A phenylalanine projecting from a surface loop is the most distinctive residue of this site on an alpha/beta hydrolase from Acinetobacter. The binder is a nanobody. All structures and changes in binding described here come from computation, and none has been measured.

Target sequence: MIAHSIGSVIAYNYLIQHPELKIQALITLGSPLAFRVIQCHLQQPIQRPAALCGDWINFYSDADFLSAFPLNQKPFAFTPAIINKQITTDLAHPHLIEGYLRHPEFINNLLKLLKKSA

Starting nanobody: QVQLVESGGGLVQAGGSLRLSCTASGYIGSILAMAWYRQAPGKERELVAAINEDGITIYADSVKGRFTISRDNTKNTVSLQMDSLKPEDTAVYYCNARLFDDEPLRLYSFWGQGTQVTVSS

A model of the two together, with the target as the first chain:
């Protein structure tokens, strides 16, 4: 499952509401989940989704101030932890999904996940 | 209807200082962050500095240690103190605000009209 920007709010709530699912990975790109006002729109209490059997990998960009911060503090200090990957996106359009999808770190991690499930 | 009003631009000699100010008004949603961008002639617009609702700041490497962003949430005002100015800092500076609204679930971006900063050698 891959979610960009505000789509990460929708993805999180969906996984919490469907604990019977068996999702092998969650990848979040440019996610605003570190903002407290955004966290108020998540199903409470905020916890690692039971539906998520594998890793949660969060790509955030130091150029994209909507996602400039890792998800590694409360309420996201989970066990197992969210894997936070800092990248740099295009300074002209730092939040666009294309900047995340074209980044070598995203491509390499996606390929690892696809190879692992083969 | 959100309005961003910028002030404080102008002409200054290298090594000098300016303070930019931006006030947001007319907003309905939550302001997640405010930022300053700049655009020099013939270049792409770039982030200069940003500050989130918790007061956490981000700076472009080219301005670290020289520029300071600050925010007054009671007045929805963001300021950029620019010290040790260089000719390379010459640009139009734009205030930006990012707002969250949950009906519909959207992130909005609003821009000011820009203020010219010119640094002479």
């Amino acid at each position: 499952m891959i979610a960009h920007s505000i789509g990460s709010v929708i993805a999180y709530n969906y996984l919490i509401q469907h604990p019977e699912l068996k999702i092998q990975a969650l990848i979040t790109l440019g996610s605003p989940l570190a903002f407290r006002v955004i966290q108020c729109h998540l199903q409470q209490p905020i916890q690692r989704p039971a539906a998520l059997c594998g890793d949660w990998i969060n790509f955030y960009s130091d150029a994209d101030f909507l996602s400039a911060f890792p998800l590694n503090q409360k309420p996201f200090a989970f066990t197992p932890a969210i894997i936070n990957k800092q990248i740099t996106t295009d300074l002209a359009h730092p939040h666009l999904i294309e900047g995340y999808l074209r980044h070598p770190e995203f491509i390499n991690n996606l390929l690892k996940l696809l190879k692992k499930s083969a | 209807q959100v309005q961003l009003v910028e002030s404080g631009g102008g002409l200054v000699q290298a090594g000098g200082s300016l303070r930019l100010s931006c006030t947001a008004s007319g907003y309905i949603g939550s302001i997640l962050a405010m930022a300053w961008y700049r655009q020099a002639p013939g270049k792409e617009r770039e982030l200069v500095a940003a500050i989130n609702e918790d007061g956490i700041t981000i700076y472009a490497d080219s301005v670290k240690g020289r520029f300071t962003i600050s925010r007054d949430n009671t007045k929805n005002t963001v300021s950029l103190q620019m010290d040790s100015l260089k000719p390379e800092d010459t640009a139009v500076y734009y205030c930006n605000a990012r707002l969250f609204d949950d009906e519909p679930l959207r992130l909005y971006s609003f821009w000011g009209q820009g203020t010219q900063v010119t640094v002479s050698s």

Numbering runs sequentially along each chain and follows no antibody scheme. The phenylalanine, target F65, is surrounded by binder A33, A35, Y37, A50, I58 and R98. CDR1 and CDR2 also meet the target segment from F35 to I38, while CDR3 covers target I6 and H41. Each mutant is made from, and compared with, the best design so far, called the template.

## A35V/I56W/F100L/L107W

In the starting nanobody, A35 touches target F65, I56 target F69, F100 target I6, I38 and H41, and L107 target I6. Replacing all four is computed to be unfavorable, and the template stands. The mutant cannot be placed reliably on the target, so no contacts are available to explain the result.

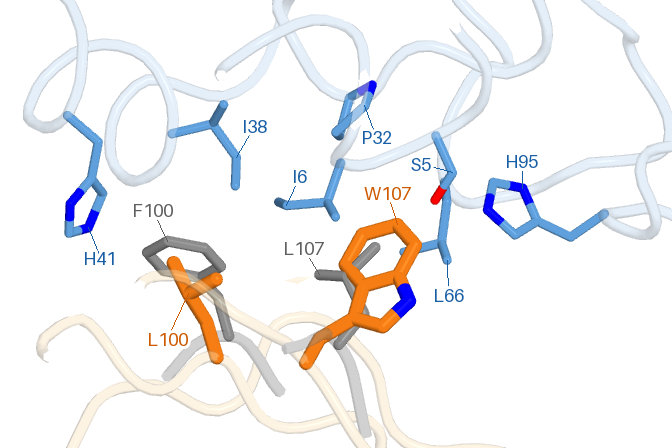
L107W and F100L, with old side chains in gray, new ones in orange, and target residues including I6, I38 and H41 in blue. Throughout, dashed lines are the polar contacts of just the one model drawn; the text follows the consensus of the predictions, so the two can differ.

## L32I/I58L/R98G/F100G

Binder L32 lies against target F35, V37 and I38, and F100 against target I6, I38 and H41. Binder I58 meets target F65, A68 and F69, and R98 meets target F65 and L66. The mutant ranks about level with the template and is not kept. I32 retains target F35 and V37, L58 retains only target A68, and the glycines contribute almost no contact. Since so much packing disappears at no predicted cost, gains and losses may be cancelling.

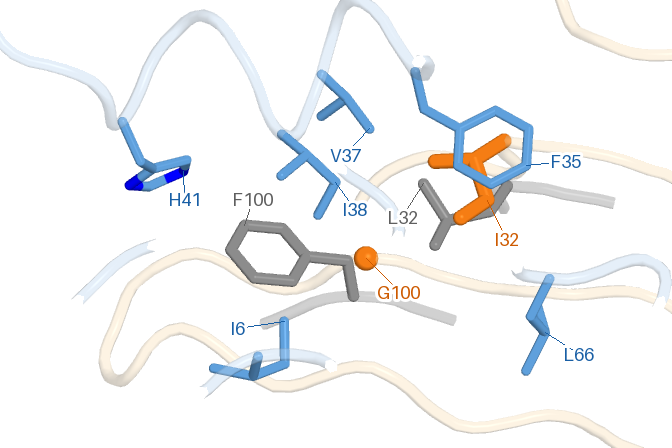
L32I and F100G near target I6, F35, V37, I38 and H41.

## E53D

Binder E53, in CDR2, rests on target V37. Shortening it by one methylene is neutral in the calculation, leaving the template unchanged. D53 makes no lasting contact, which suggests that the glutamate's packing is worth little in this pose.

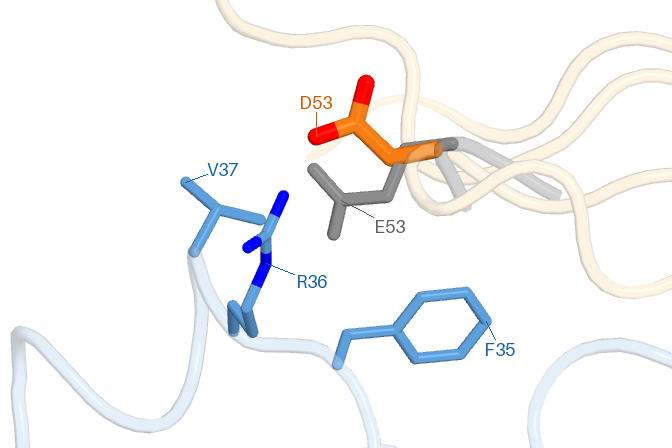
E53D beside target F35, R36 and V37.

## D102H

In CDR3, D102 touches target H41 and forms a hydrogen bond with it. Histidine is expected neither to help nor to hurt, and is not adopted. It preserves both interactions, so a negative charge seems unnecessary here.

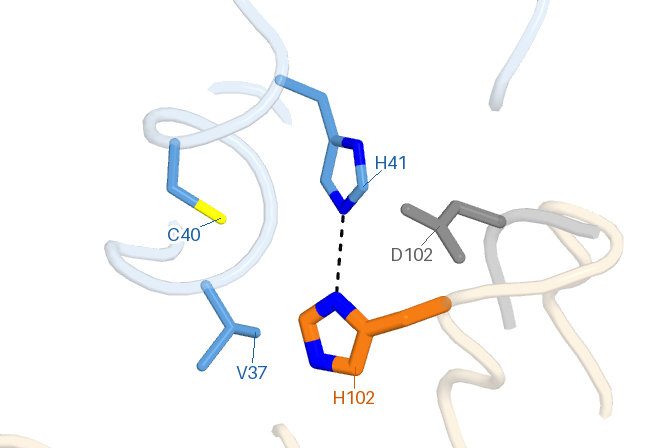
D102H with target V37, C40 and H41.

## I58W

This substitution puts a large aromatic ring in CDR2, where I58 contacts target F65, A68 and F69. The two designs are about equivalent by the score, and isoleucine stays. W58 reaches target D62 and L91 instead, while binder Y37 loses target F65, apparently an exchange of contacts of similar value.

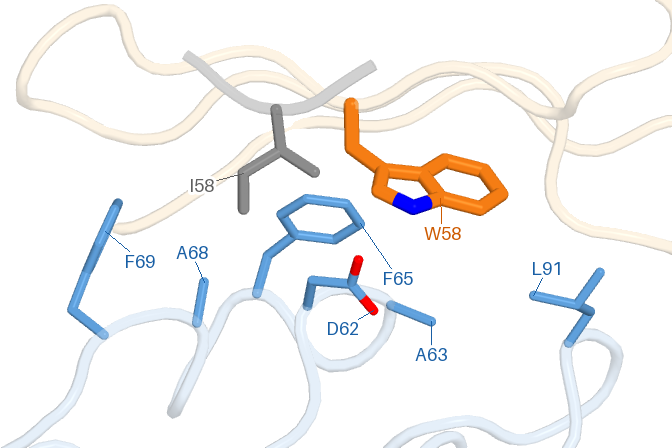
I58W among target D62, F65, A68, F69 and L91.

## A33G

The methyl group of A33, in CDR1, sits against target F65. Its removal is favored by the calculation, and the mutant becomes the template. G33 only grazes the ring. Binder Y37 also loses target F65, I58 loses target F69, and D54 loses its salt bridge to target R36. These losses do not explain the gain, although the phenylalanine may benefit from extra room, or the binder backbone from glycine's flexibility.

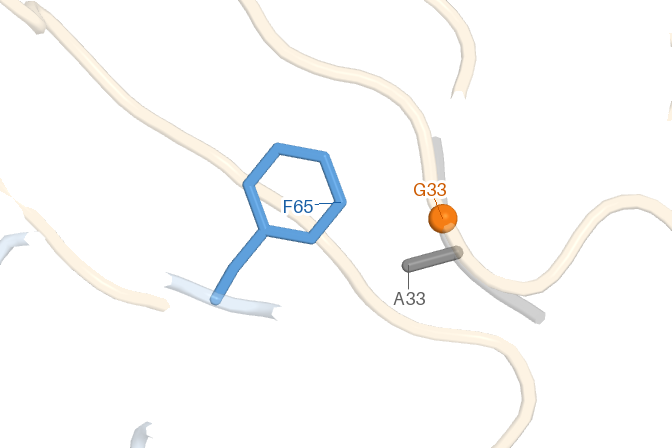
A33G next to target F65.

## L32Q/A50T/R98N/L107I

In the new template, L32 touches target F35 and L66, A50 target F65, R98 target F65 and L66, and L107 target I6. The mutant ranks far worse and is discarded. It has no dependable pose. Three new polar side chains facing a hydrophobic patch are a plausible cause, but no single substitution can be blamed.

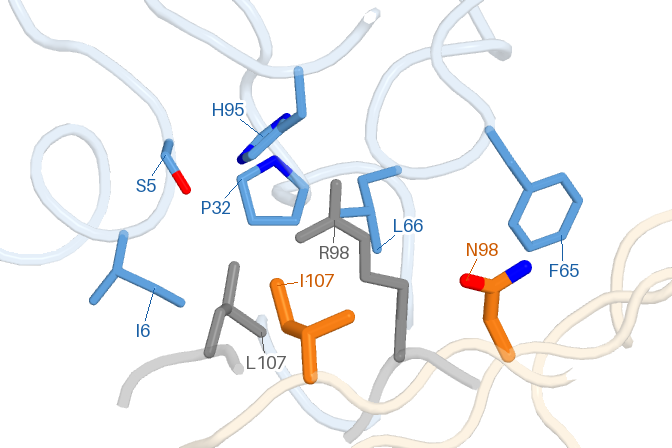
L107I and R98N near target I6, P32, F65 and L66.

## E53D with G33 present

With glycine at position 33, binder E53 only brushes target F35. Here the change to aspartate is disfavored by the calculation, and E53 remains. D53 lightly touches target F35 and V37, while binder L32 trades target L66 for V37. The shorter carboxylate may lie near nonpolar surface without a compensating hydrogen bond.

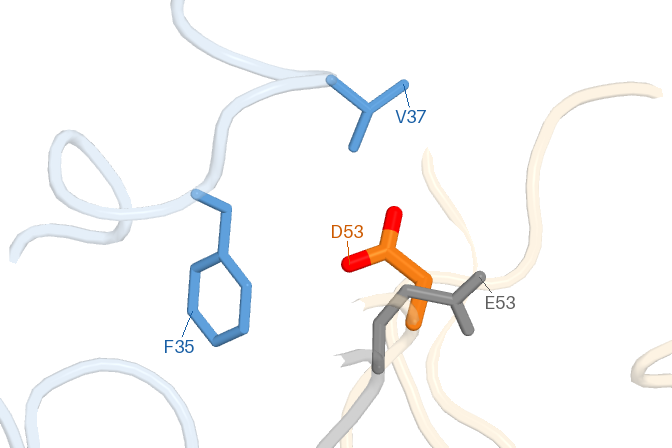
E53D beside target F35 and V37.

## E53D/I58L/R98G/L105F

Before substitution, binder E53 skims target F35, I58 contacts target F65 and A68, R98 target F65 and L66, and L105 target I6 and V9. The combination is computed to be strongly favorable, and all four substitutions join G33 in the template.

The nanobody shifts on the target. D53 now lies against target F35 and R36 and forms hydrogen bonds to the backbone of R36 and V37, at the start of a helix, where free amide groups suit a carboxylate. L58 meets target F69, F105 meets target I6 and H41, and G98 hardly reaches target F65 and L66. Framework Y37 gains a hydrogen bond to the backbone of target D62 and contact with target A63. Removing the arginine may let the binder settle where aspartate becomes useful, though this mutant alone cannot apportion credit.

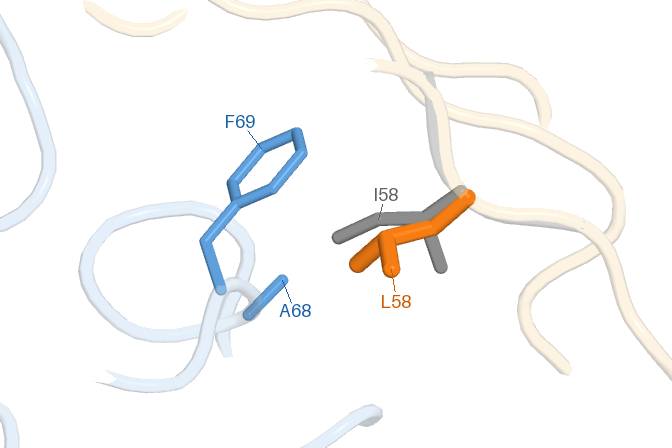
I58L near target A68 and F69, with the old binder superimposed on the new pose.

## D53F

Phenylalanine replaces the CDR2 aspartate that bonds to the backbone of target R36 and V37. The mutant is far inferior by the score and is dropped. F53 finds no stable partner, and framework Y37 and R45 lose their hydrogen bonds to the backbone of target D62 and L91. A ring apparently cannot stand in for this polar anchor, despite the hydrophobic neighbors.

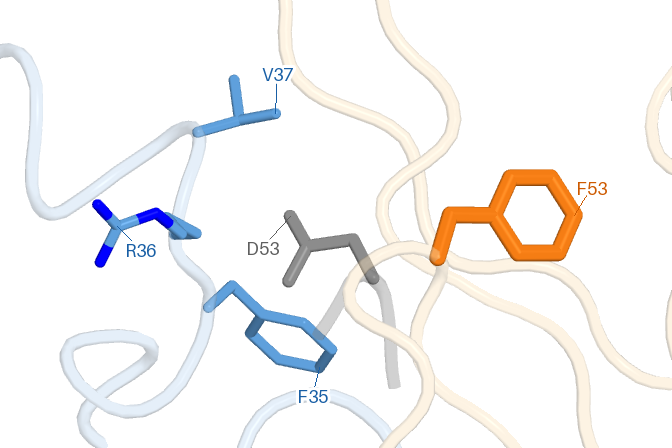
D53F with target F35, R36 and V37.

## G98R

G98, in CDR3, makes only glancing contact with target F65 and L66. Restoring arginine is expected to hurt greatly, so glycine is retained. R98 presses against both residues again, but binder Y37 loses target A63 and its hydrogen bonds to the backbone of target D62 and F65. This reversion isolates the value of G98, and suggests that the long side chain holds the target loop away from the framework.

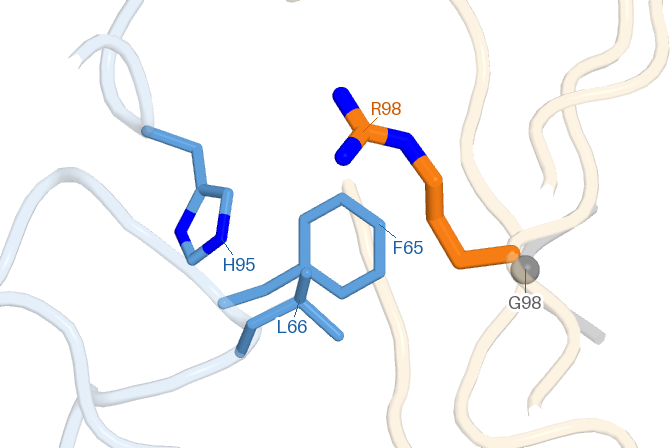
G98R near target F65, L66 and H95, with the old binder superimposed on the new pose.

## G33P/D53E/D54S/L107I

In the template, G33 grazes target F35 and F65, D53 bonds to the backbone of target R36 and V37, D54 pairs with target R36, and L107 covers target I6, P32 and L66. The calculation strongly disfavors the mutant, and the template is kept. No reliable pose emerges. Proline could distort CDR1, and the CDR2 substitutions could disrupt polar contacts, but their effects cannot be separated.

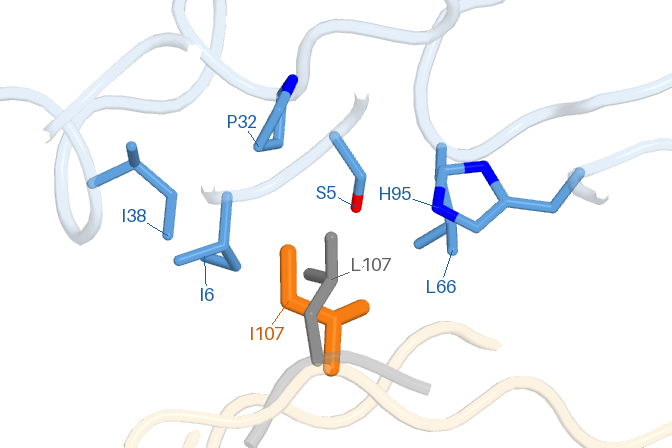
L107I among target I6, P32, I38 and L66.

## G33A

This reversion returns a methyl group to binder G33, which scarcely touches target F35 and F65. It ranks worse, and glycine stays. A33 contacts both rings, yet binder Y37 again loses target A63 and both backbone hydrogen bonds. As at position 98, added packing near target F65 seems to obstruct a better overall fit.

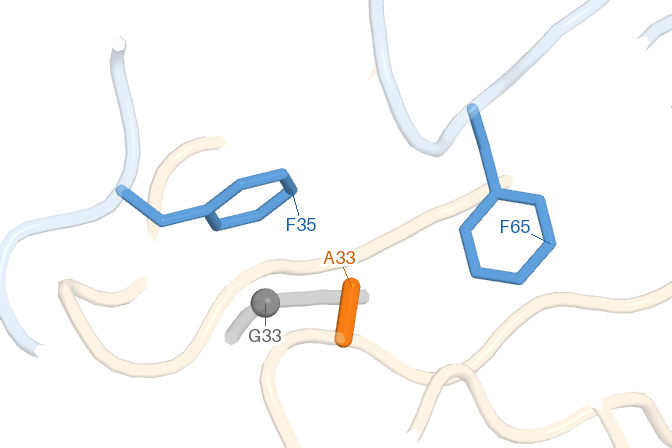
G33A beside target F35 and F65.

## D53G

Here binder D53 is stripped of the side chain that touches target F35 and bonds to the backbone of target R36 and V37. The change is computed to be highly unfavorable and is not carried forward. G53 has no persistent contact, and the rest of the interface is unaltered, which points to the aspartate's own interactions as the source of its value in this pose.

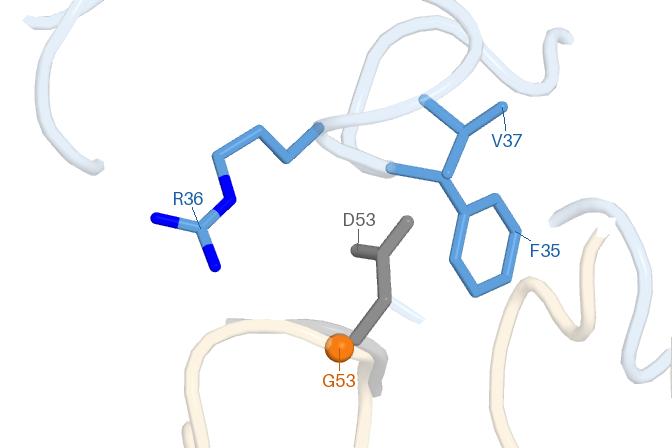
D53G with target F35, R36 and V37.

## A50L/D54R/L58E/D102G

Binder A50 touches target F65 and F69, D54 forms a salt bridge with target R36, L58 rests on target F69, and D102 brushes target H41. By the score the mutant is much inferior, and it is set aside. L50, E58 and G102 keep the same neighbors, but R54 brings a positive charge beside target R36, and binder Y37 loses target D62 and A63. Repulsion, crowding at position 50 and a carboxylate against an aromatic ring may all contribute.

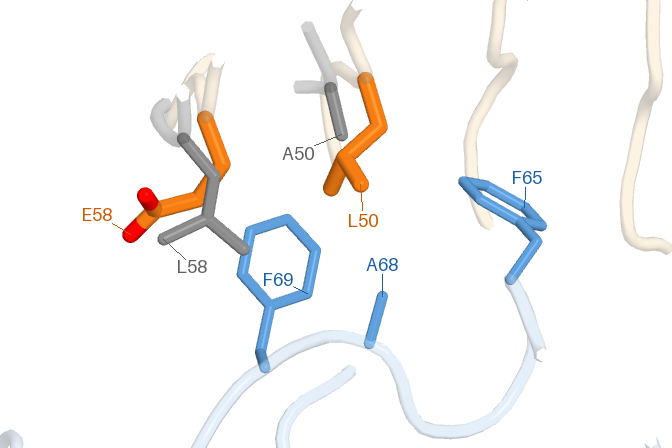
A50L and L58E near target F65, A68 and F69.

## F100R

The ring of F100, in CDR3, lies on target V37, I38 and H41. Arginine ranks far worse, leaving the template as it is. R100 forms hydrogen bonds to target H41 and the backbone of target V37, but the packing is lost. The new bonds probably fail to repay that loss and the cost of desolvating a charge.

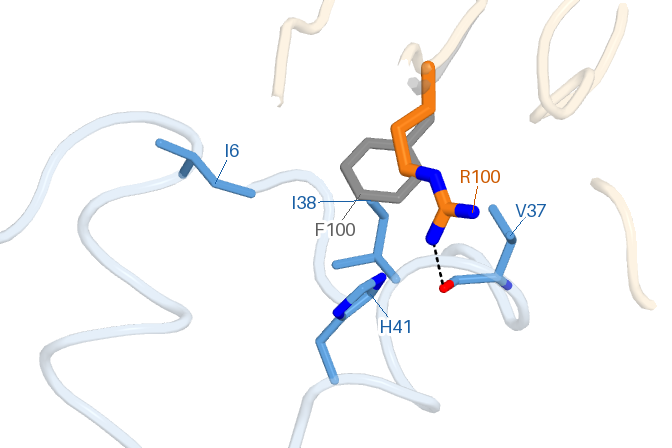
F100R among target I6, V37, I38 and H41.

## F100Y

Tyrosine adds a hydroxyl to the same binder ring, which covers target V37, I38 and H41. This is expected to hurt, though less than arginine, and F100 is retained. Y100 keeps the same partners, so the contacts offer little explanation. The hydroxyl may be poorly accommodated on a largely nonpolar patch.

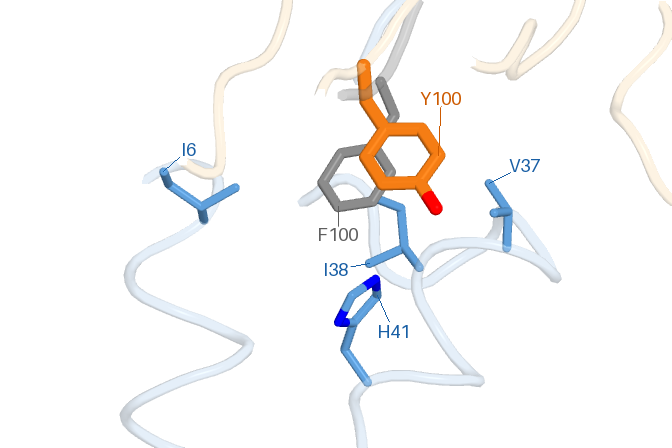
F100Y among target I6, V37, I38 and H41.

## I56R

I56, in CDR2, contacts only target F69. The calculation favors arginine, and the substitution is adopted. R56 still lies along target F69, but also reaches target Q73 and forms hydrogen bonds to target N72 and the backbone of P70. Its aliphatic stem probably does the work of isoleucine, while its guanidinium group finds polar partners farther out.

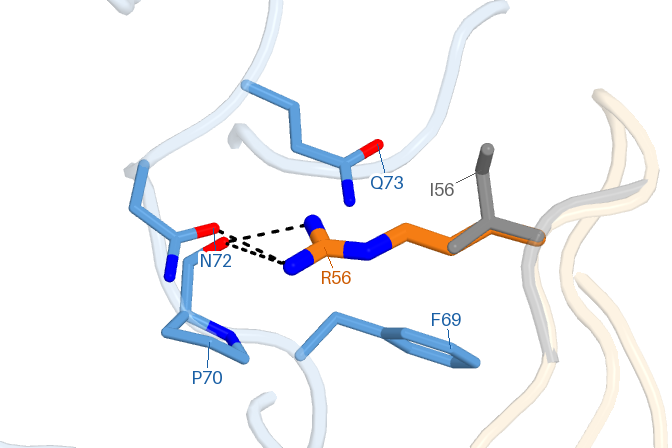
I56R with target F69, P70, N72 and Q73.

## The resulting interface

The best design overall is A33G/E53D/I56R/I58L/R98G/L105F. It ranks far better than the starting nanobody, and its interface is predicted with confidence.

Final sequence: QVQLVESGGGLVQAGGSLRLSCTASGYIGSILGMAWYRQAPGKERELVAAINDDGRTLYADSVKGRFTISRDNTKNTVSLQMDSLKPEDTAVYYCNAGLFDDEPFRLYSFWGQGTQVTVSS

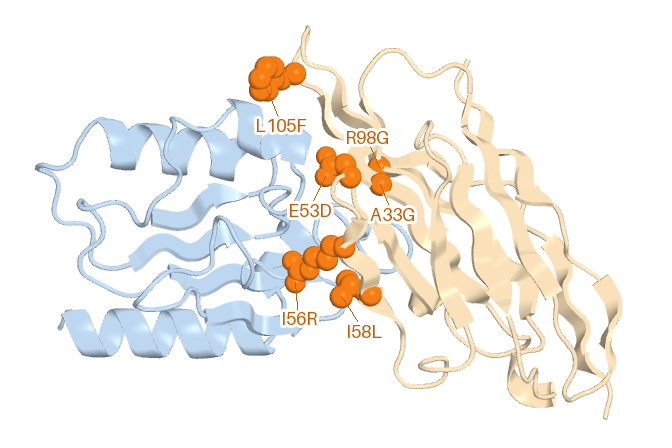
The whole final complex, with the target in pale blue, the binder in pale orange, and side chains that differ from the start as orange spheres.

The predictions favor a binder that leaves room for target F65. Glycine is preferred at binder positions 33 and 98, probably because it lets framework Y37 reach the backbone of the target loop. In that pose, binder position 53 needs aspartate to bond to the backbone of target R36 and V37, an advantage absent from the earlier templates that carry R98.

Around these anchors, the predictions favor phenylalanine at binder position 100, over target I6, V37, I38 and H41, and arginine at position 56, extending past target F69 to N72. Binder L32, A50, L58, F105 and L107 supply further nonpolar contact, although their individual contributions are not isolated. The changes to avoid are added bulk at binder positions 33 and 98, loss of the aspartate at 53, polar groups at 100 and, less certainly, a positive charge facing target R36.